# Interface chemistry of a minibinder against a bacterial DUF370 protein

An exposed β-strand edge poses two chemical problems: its backbone needs hydrogen-bond partners, and the nonpolar side chains around it need a complementary surface to replace water. The target here, a bacterial DUF370 domain-containing protein, presented such an edge to a 67-residue minibinder.

Target sequence: MADFTVVGPGGSISAGRVVAIGRWDSAPVRREVRRARVEGKLIDLTYGHACRWVFFMDTGHVVLGTQLGQDGTIYAVVQ

Starting binder: SPVEREIRRLLPPLSVFVKGWAADMGLDPATMTVRFEGGFLIVRAGKDEIPYNAAYILREYKKYIAQ

This is the structural model for those sequences.
């Protein structure tokens, strides 16, 4: 079974497919978000809340989220 | 865990390998450092930091050296 992790109030992603995690306030991360949007690979799971985290998936998709697992730590993502 | 022990054993080559990934994302190679913490290979350059899934990087590294 693929494990999922919560990234916002209505969104989850497959933890095993996460390659990297970026902070929204990082310039290299924002550049990659812009690229993903242009390429049609951006998935916005913020649902109107402030984006805090960006998840880079092994499929090339980039996921915008508001939280980092249930408890808000990066350890919850890579189990 | 066996995977964690393997990552720690291979940390020097994995650090070099993952720095390449971070440079491709635009982190400055002149200031990069790497640490292993909580299942992540964390690349820092100045104020920028990207945690990479260490198990994933290990699998990709093994593919790379097997070519």
């Amino acid at each position: 079974m693929a494990d999922f992790t919560v990234v916002g109030p209505g969104g989850s992603i497959s933890a095993g497919r996460v390659v990297a995690i970026g902070r929204w306030d990082s310039a290299p991360v924002r550049r990659e978000v812009r690229r993903a949007r242009v390429e049609g690979k951006l998935i916005d799971l913020t649902y109107g809340h402030a984006c805090r985290w960006v998840f880079f998936m092994d499929t090339g998709h980039v996921v915008l989220g508001t939280q980092l697992g249930q408890d808000g730590t990066i350890y919850a993502v890579v189990q | 865990s066996p995977v964690e022990r393997e990552i720690r054993r291979l940390l020097p080559p994995l650090s070099v390998f993952v720095k390449g990934w971070a440079a491709d994302m635009g982190l400055d190679p002149a200031t990069m450092t790497v640490r292993f913490e909580g299942g992540f290979l964390i690349v820092r350059a100045g104020k920028d930091e990207i945690p990479y899934n260490a198990a994933y990087i290990l699998r990709e590294y093994k593919k790379y050296i097997a070519q």

All structures and effects described here were computationally predicted, and none was confirmed by experiment. Each trial was compared with the current lead, initially the starting binder.

## Helix 1 and the adjoining loop

Trial 1 made M25→F/F40→V. Binder M25 had contacted target F56 and hydrogen-bonded through its backbone to target R31, while binder F40, on strand 2, had covered target I21, I74 and V78. Once both mutations were made, the predicted interaction was undermined. No reliable binding geometry emerged, so the cause remained unresolved.

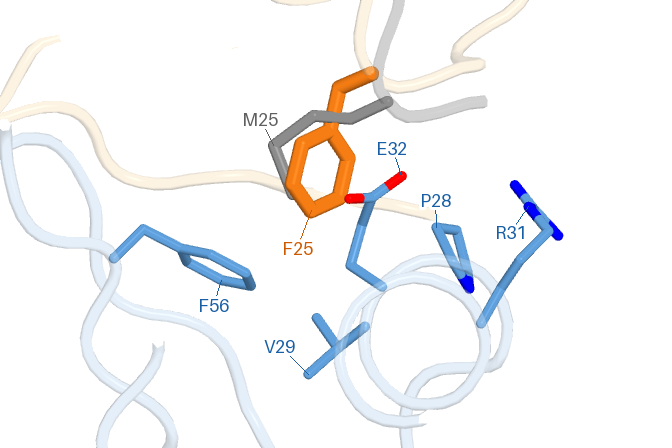
Binder M25→F near target P28, V29, R31, E32 and F56, with the old side chain gray, the new one orange and target residues blue. Here and below, any dashes link polar atoms that lie close in one sampled model; the text counts only contacts that most of the models share.

Trial 2 made W21→Y/L27→F, where the binder's tryptophan had rested on target V19 and its loop leucine on target P28. Introducing the pair greatly raised predicted affinity, and the variant became the current lead. Y21 had no persistent target contact, F27 stayed on P28, and binder I50 and Y52 gained contacts with target A20 and V19, respectively, although binder D48 and Y56 lost some packing. An aromatic ring against proline, or room freed by removing tryptophan, may have helped.

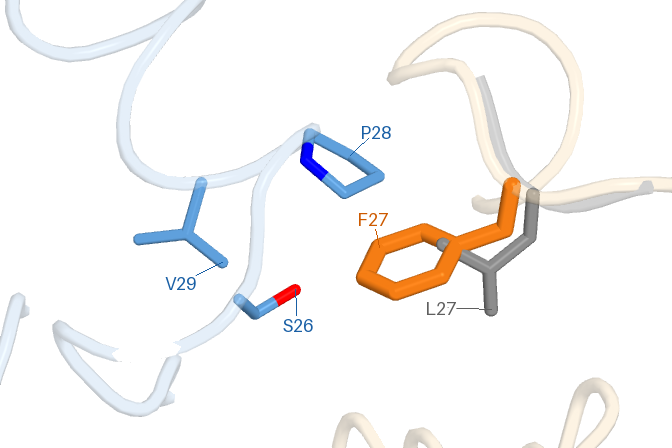
Binder L27→F near target S26, P28 and V29.

Trial 3 made G26→Y/D48→N. Binder G26 had grazed target P28 and R31, and binder D48 had grazed target S26 and P28. The outcome was a strongly destabilized modelled complex, with no dependable pose. The loop may have required glycine's backbone freedom, or position 48 its charge.

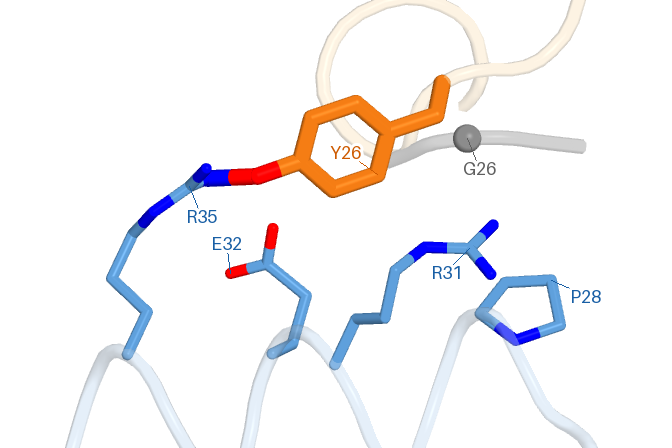
Binder G26→Y near target P28, R31, E32 and R35.

## The binder's sheet and flanking loop

Trial 4 made E37→S/P51→V. Binder E37 had only brushed target Y75, while binder P51, on strand 3, had shared a backbone hydrogen bond with target I21. When these mutations were introduced, predicted binding improved, and both were carried forward. S37 made no lasting contact, whereas V51 kept the hydrogen bond and added packing against I21. Binder F27 and D48 also settled against target V29 and S26, respectively, while binder N53 left target V78. Valine plausibly suited the paired strand better than proline, though its effect was not isolated.

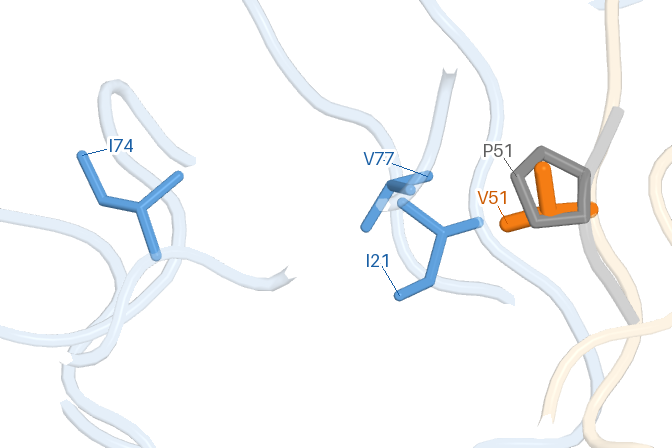
Binder P51→V near target I21, I74 and V77.

Trial 5 made G26→A/D48→H, replacing a glycine at the fringe of target P28 and R31 and an aspartate lying against target S26. The variant's affinity was estimated to be far lower than that of the current lead. It could not be placed reliably, perhaps because even a methyl group strained the loop or because histidine fitted poorly beside S26.

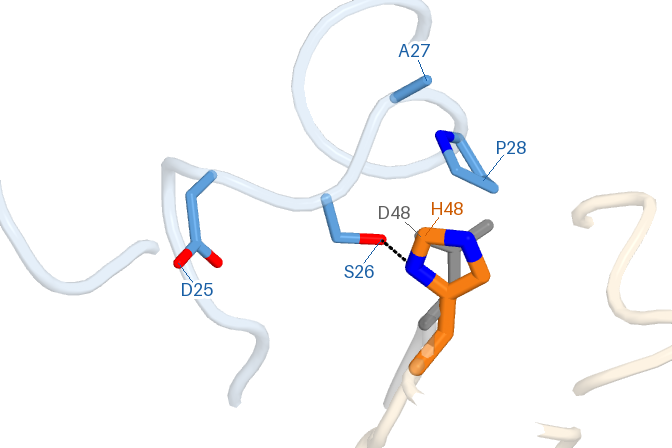
Binder D48→H near target D25, S26, A27 and P28.

Trial 6 made F27→Q/Y52→A. Binder F27 had covered target P28 and V29, and binder Y52 had covered target A20. When the binder took on both, its predicted engagement was severely impaired. No well-defined complex remained, consistent with removing two rings from nonpolar surfaces.

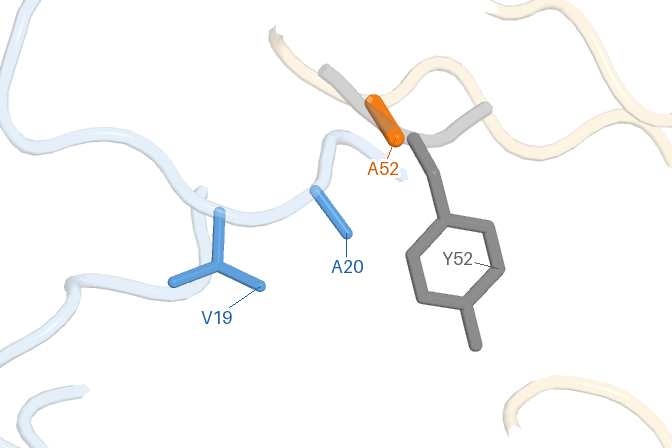
Binder Y52→A near target V19 and A20.

Trial 7 made R35→L/R44→K. Binder R35 had hydrogen-bonded to the backbone of target V78 and Q79, while binder R44 had no regular partner on the target. With these mutations made, the predicted interaction was roughly preserved, and the current lead was retained. Neither new residue held a target contact, suggesting that bonds to the target's chain end, probably in competition with water, contributed little.

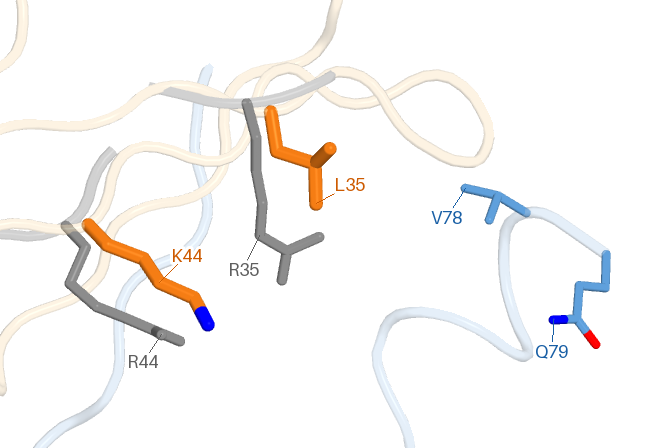
Binder R35→L/R44→K with target V78 and Q79.

Trial 8 made F27→Y/I50→L, altering the binder's contacts with target P28 and V29 and with target A20, respectively. Introducing them sharply lowered predicted affinity. The binding mode became uncertain, so the added hydroxyl and the shifted side-chain branch both remained possible causes, conservative as each appeared.

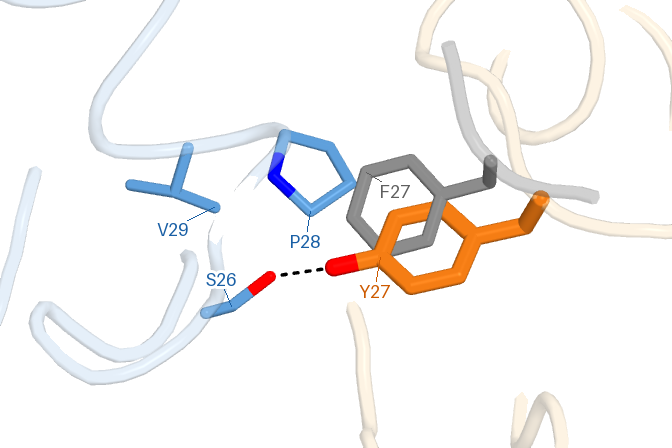
Binder F27→Y near target S26, P28 and V29.

Trial 9 made F40→G/D48→L, where binder F40 had touched target I21 and binder D48 had touched target S26. The result was a much less stable modelled complex. L48 still met S26, but G40 only skimmed target V78, and binder V51 lost its packing on I21. Removing the ring probably hollowed out a hydrophobic cluster, although loss of the carboxylate may also have mattered.

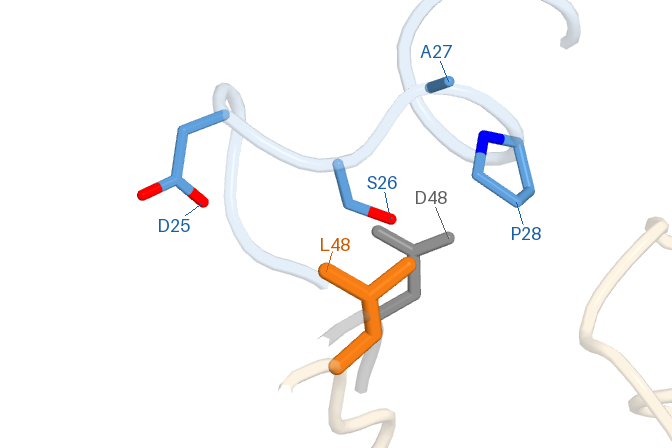
Binder D48→L near target D25, S26, A27 and P28.

Trial 10 made F40→L/V51→I at two binder positions that had both leaned on target I21. When the pair was introduced, predicted binding stayed about the same, and it was not adopted. L40 contacted target I74 and V78, while I51 kept the backbone bond to I21 and packed against I74. This patch seemed to accept more than one arrangement of sizeable nonpolar groups.

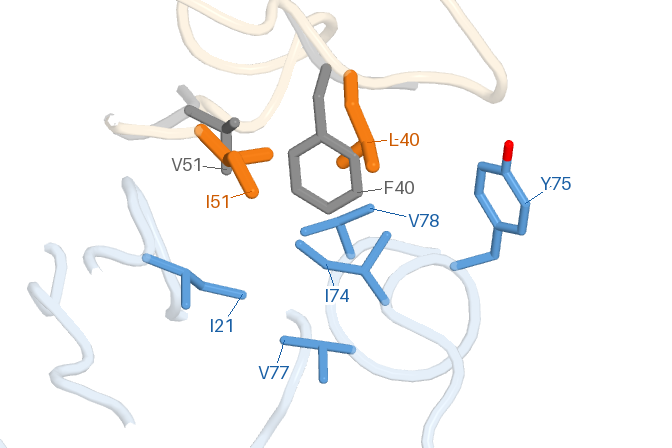
Binder F40→L/V51→I near target I21, I74, Y75, V77 and V78.

## The binder's helices

Trial 11 made F27→P/Y56→R. Binder F27 had lain over target P28 and V29, and binder Y56, on helix 2, against target V19. This variant's estimated affinity fell far below that of the current lead. Its placement was unreliable, but proline may have distorted the loop, and arginine would be a poor partner for valine.

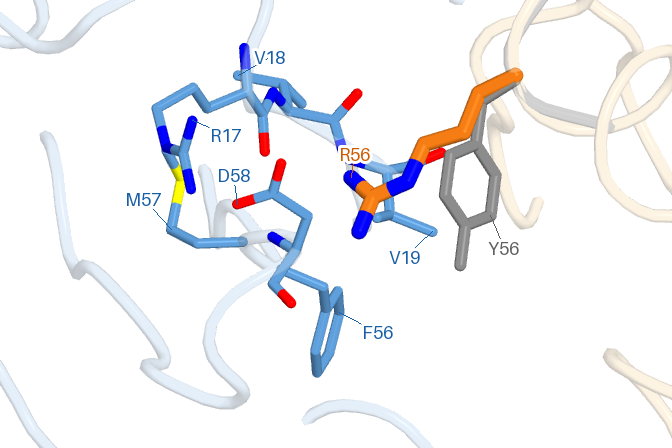
Binder Y56→R, superimposed on the earlier design's pose, near target R17, V18, V19, F56, M57 and D58.

Trial 12 made M25→V/R35→Y. Binder M25 had reached target E32 and F56, and binder R35 had bonded to the backbone of target V78 and Q79. With the binder carrying both, its expected engagement was impaired. V25 touched target P28 and E32 but no longer F56, and Y35 found no stable partner. Since losing R35 had been tolerated in trial 7, valine's shorter reach was the likelier explanation.

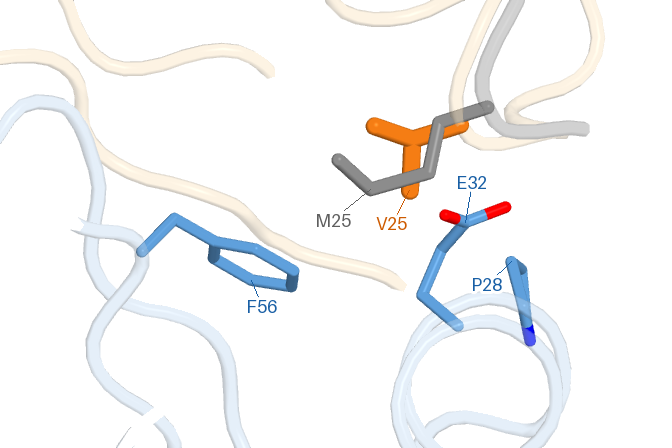
Binder M25→V near target P28, E32 and F56.

## Strand 3 and the target's strand edge

Trial 13 made E4→R/V51→F. Binder E4 had no sustained target contact, while binder V51 had both packed and hydrogen-bonded with target I21. Once these mutations were made, the predicted interaction was strengthened, and the variant became the current lead. F51 kept both interactions and extended to target I74, whereas R4 only grazed target Q79. Binder D48 gained a hydrogen bond to the backbone of target A27, binder N53 regained target V78, and binder F27 lost target V29. Fuller coverage of the nonpolar patch probably helped, though a contribution from R4 could not be excluded.

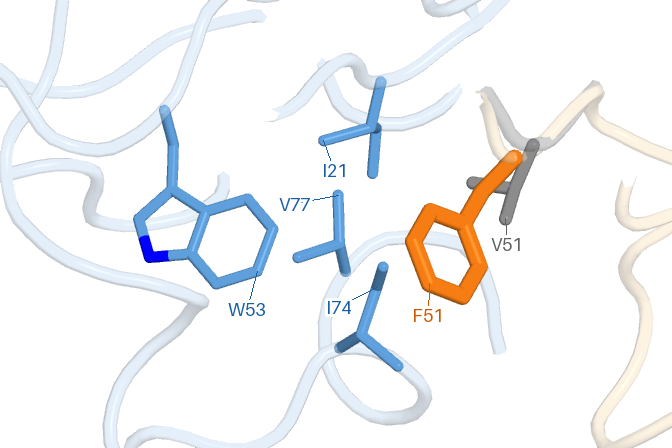
Binder V51→F near target I21, W53, I74 and V77.

Trial 14 made F27→M/I50→H, where binder F27 had rested on target P28 and binder I50 on target A20 and F56. Introducing both greatly lowered predicted affinity. M27 held no target contact, H50 scarcely reached target I21, and the contacts of binder M25 with target E32 and of binder D48 with target S26 and A27 disappeared. A polar ring on a nonpolar surface, together with a more flexible side chain at 27, may have loosened this whole flank.

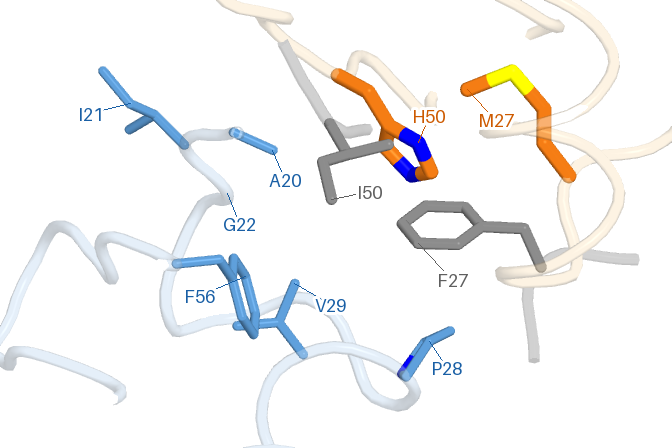
Binder F27→M/I50→H near target A20, I21, G22, P28, V29 and F56.

Trial 15 made D48→H/F51→E. Binder D48 had engaged target S26, A27 and P28, and binder F51 had covered target I21 and I74. The outcome was a destabilized modelled complex. H48 retained only S26, E51 kept only its backbone bond to I21, and binder F40 and N53 both lost target V78. Binder E49 also lost its backbone bond to S26. Both the missing hydrogen bonds and a charge beside the hydrophobic patch were plausible costs.

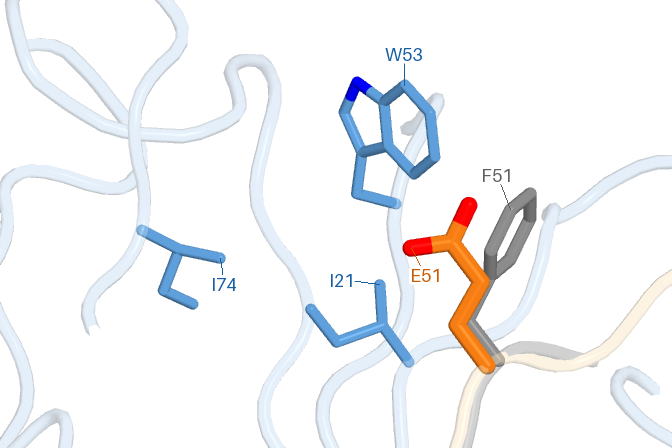
Binder F51→E near target I21, W53 and I74.

Trial 16 made M25→Y/F51→E, replacing the methionine against target E32 and F56 and the phenylalanine against target I21 and I74. When these were introduced, predicted binding weakened. Y25 preserved methionine's contacts, but E51 again kept only the backbone bond. Binder F40 and N53 again lost target V78, although N53 picked up target V77. The recurring pattern implicated glutamate without isolating it.

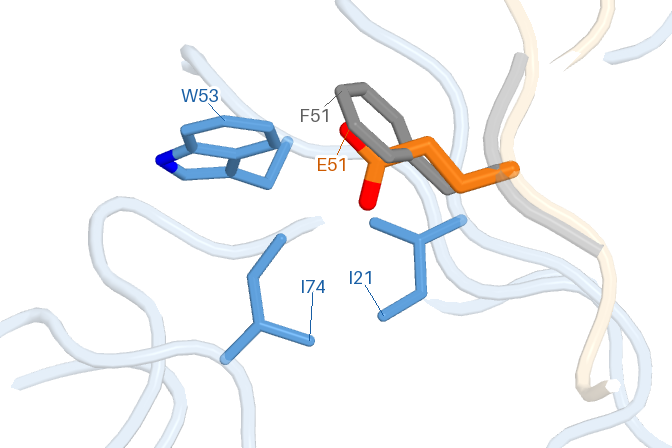
Binder F51→E in the M25→Y/F51→E variant, near target I21, W53 and I74.

## The assembled interface

The best design came from trial 13 and carried E4→R/W21→Y/L27→F/E37→S/P51→F. It was predicted to bind far better than the starting binder, with a confidently modelled interface.

Final binder: SPVRREIRRLLPPLSVFVKGYAADMGFDPATMTVRFSGGFLIVRAGKDEIFYNAAYILREYKKYIAQ

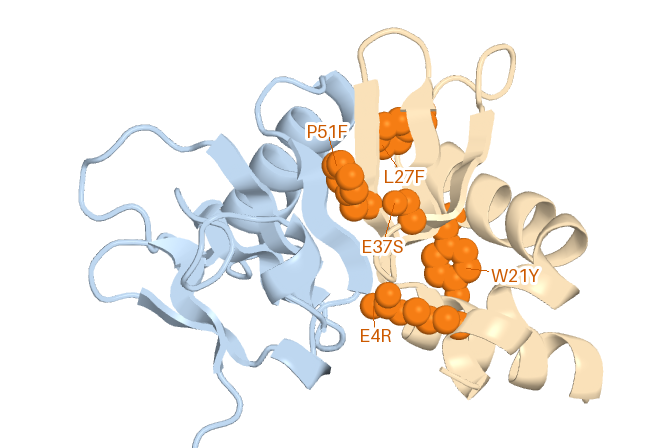
The final complex, with the target pale blue, the binder pale orange and side chains differing from the start shown as orange spheres.

The predictions favored a binder strand paired with the target's edge, through backbone bonds from binder positions 51 and 53 to target I21 and V19, with N53 also bonding to the backbone of target V18. Over target I21, I74 and V78, they favored bulky nonpolar residues at binder positions 40 and 51. The best design had phenylalanine at both, and leucine at 40 was tolerated alongside isoleucine at 51. Binder I50, Y52 and Y56 covered target A20, V19 and F56, aided by a long, flexible methionine at 25. Around target S26 to P28, the preferred binder residues were phenylalanine at 27, glycine at 26 and aspartate at 48.

The predictions disfavored variants with glutamate at binder position 51, small residues at 40, or replacements for M25, G26, F27, D48, I50, Y52 or Y56. Because every mutation was tested with a partner, these single-position preferences remain inferences.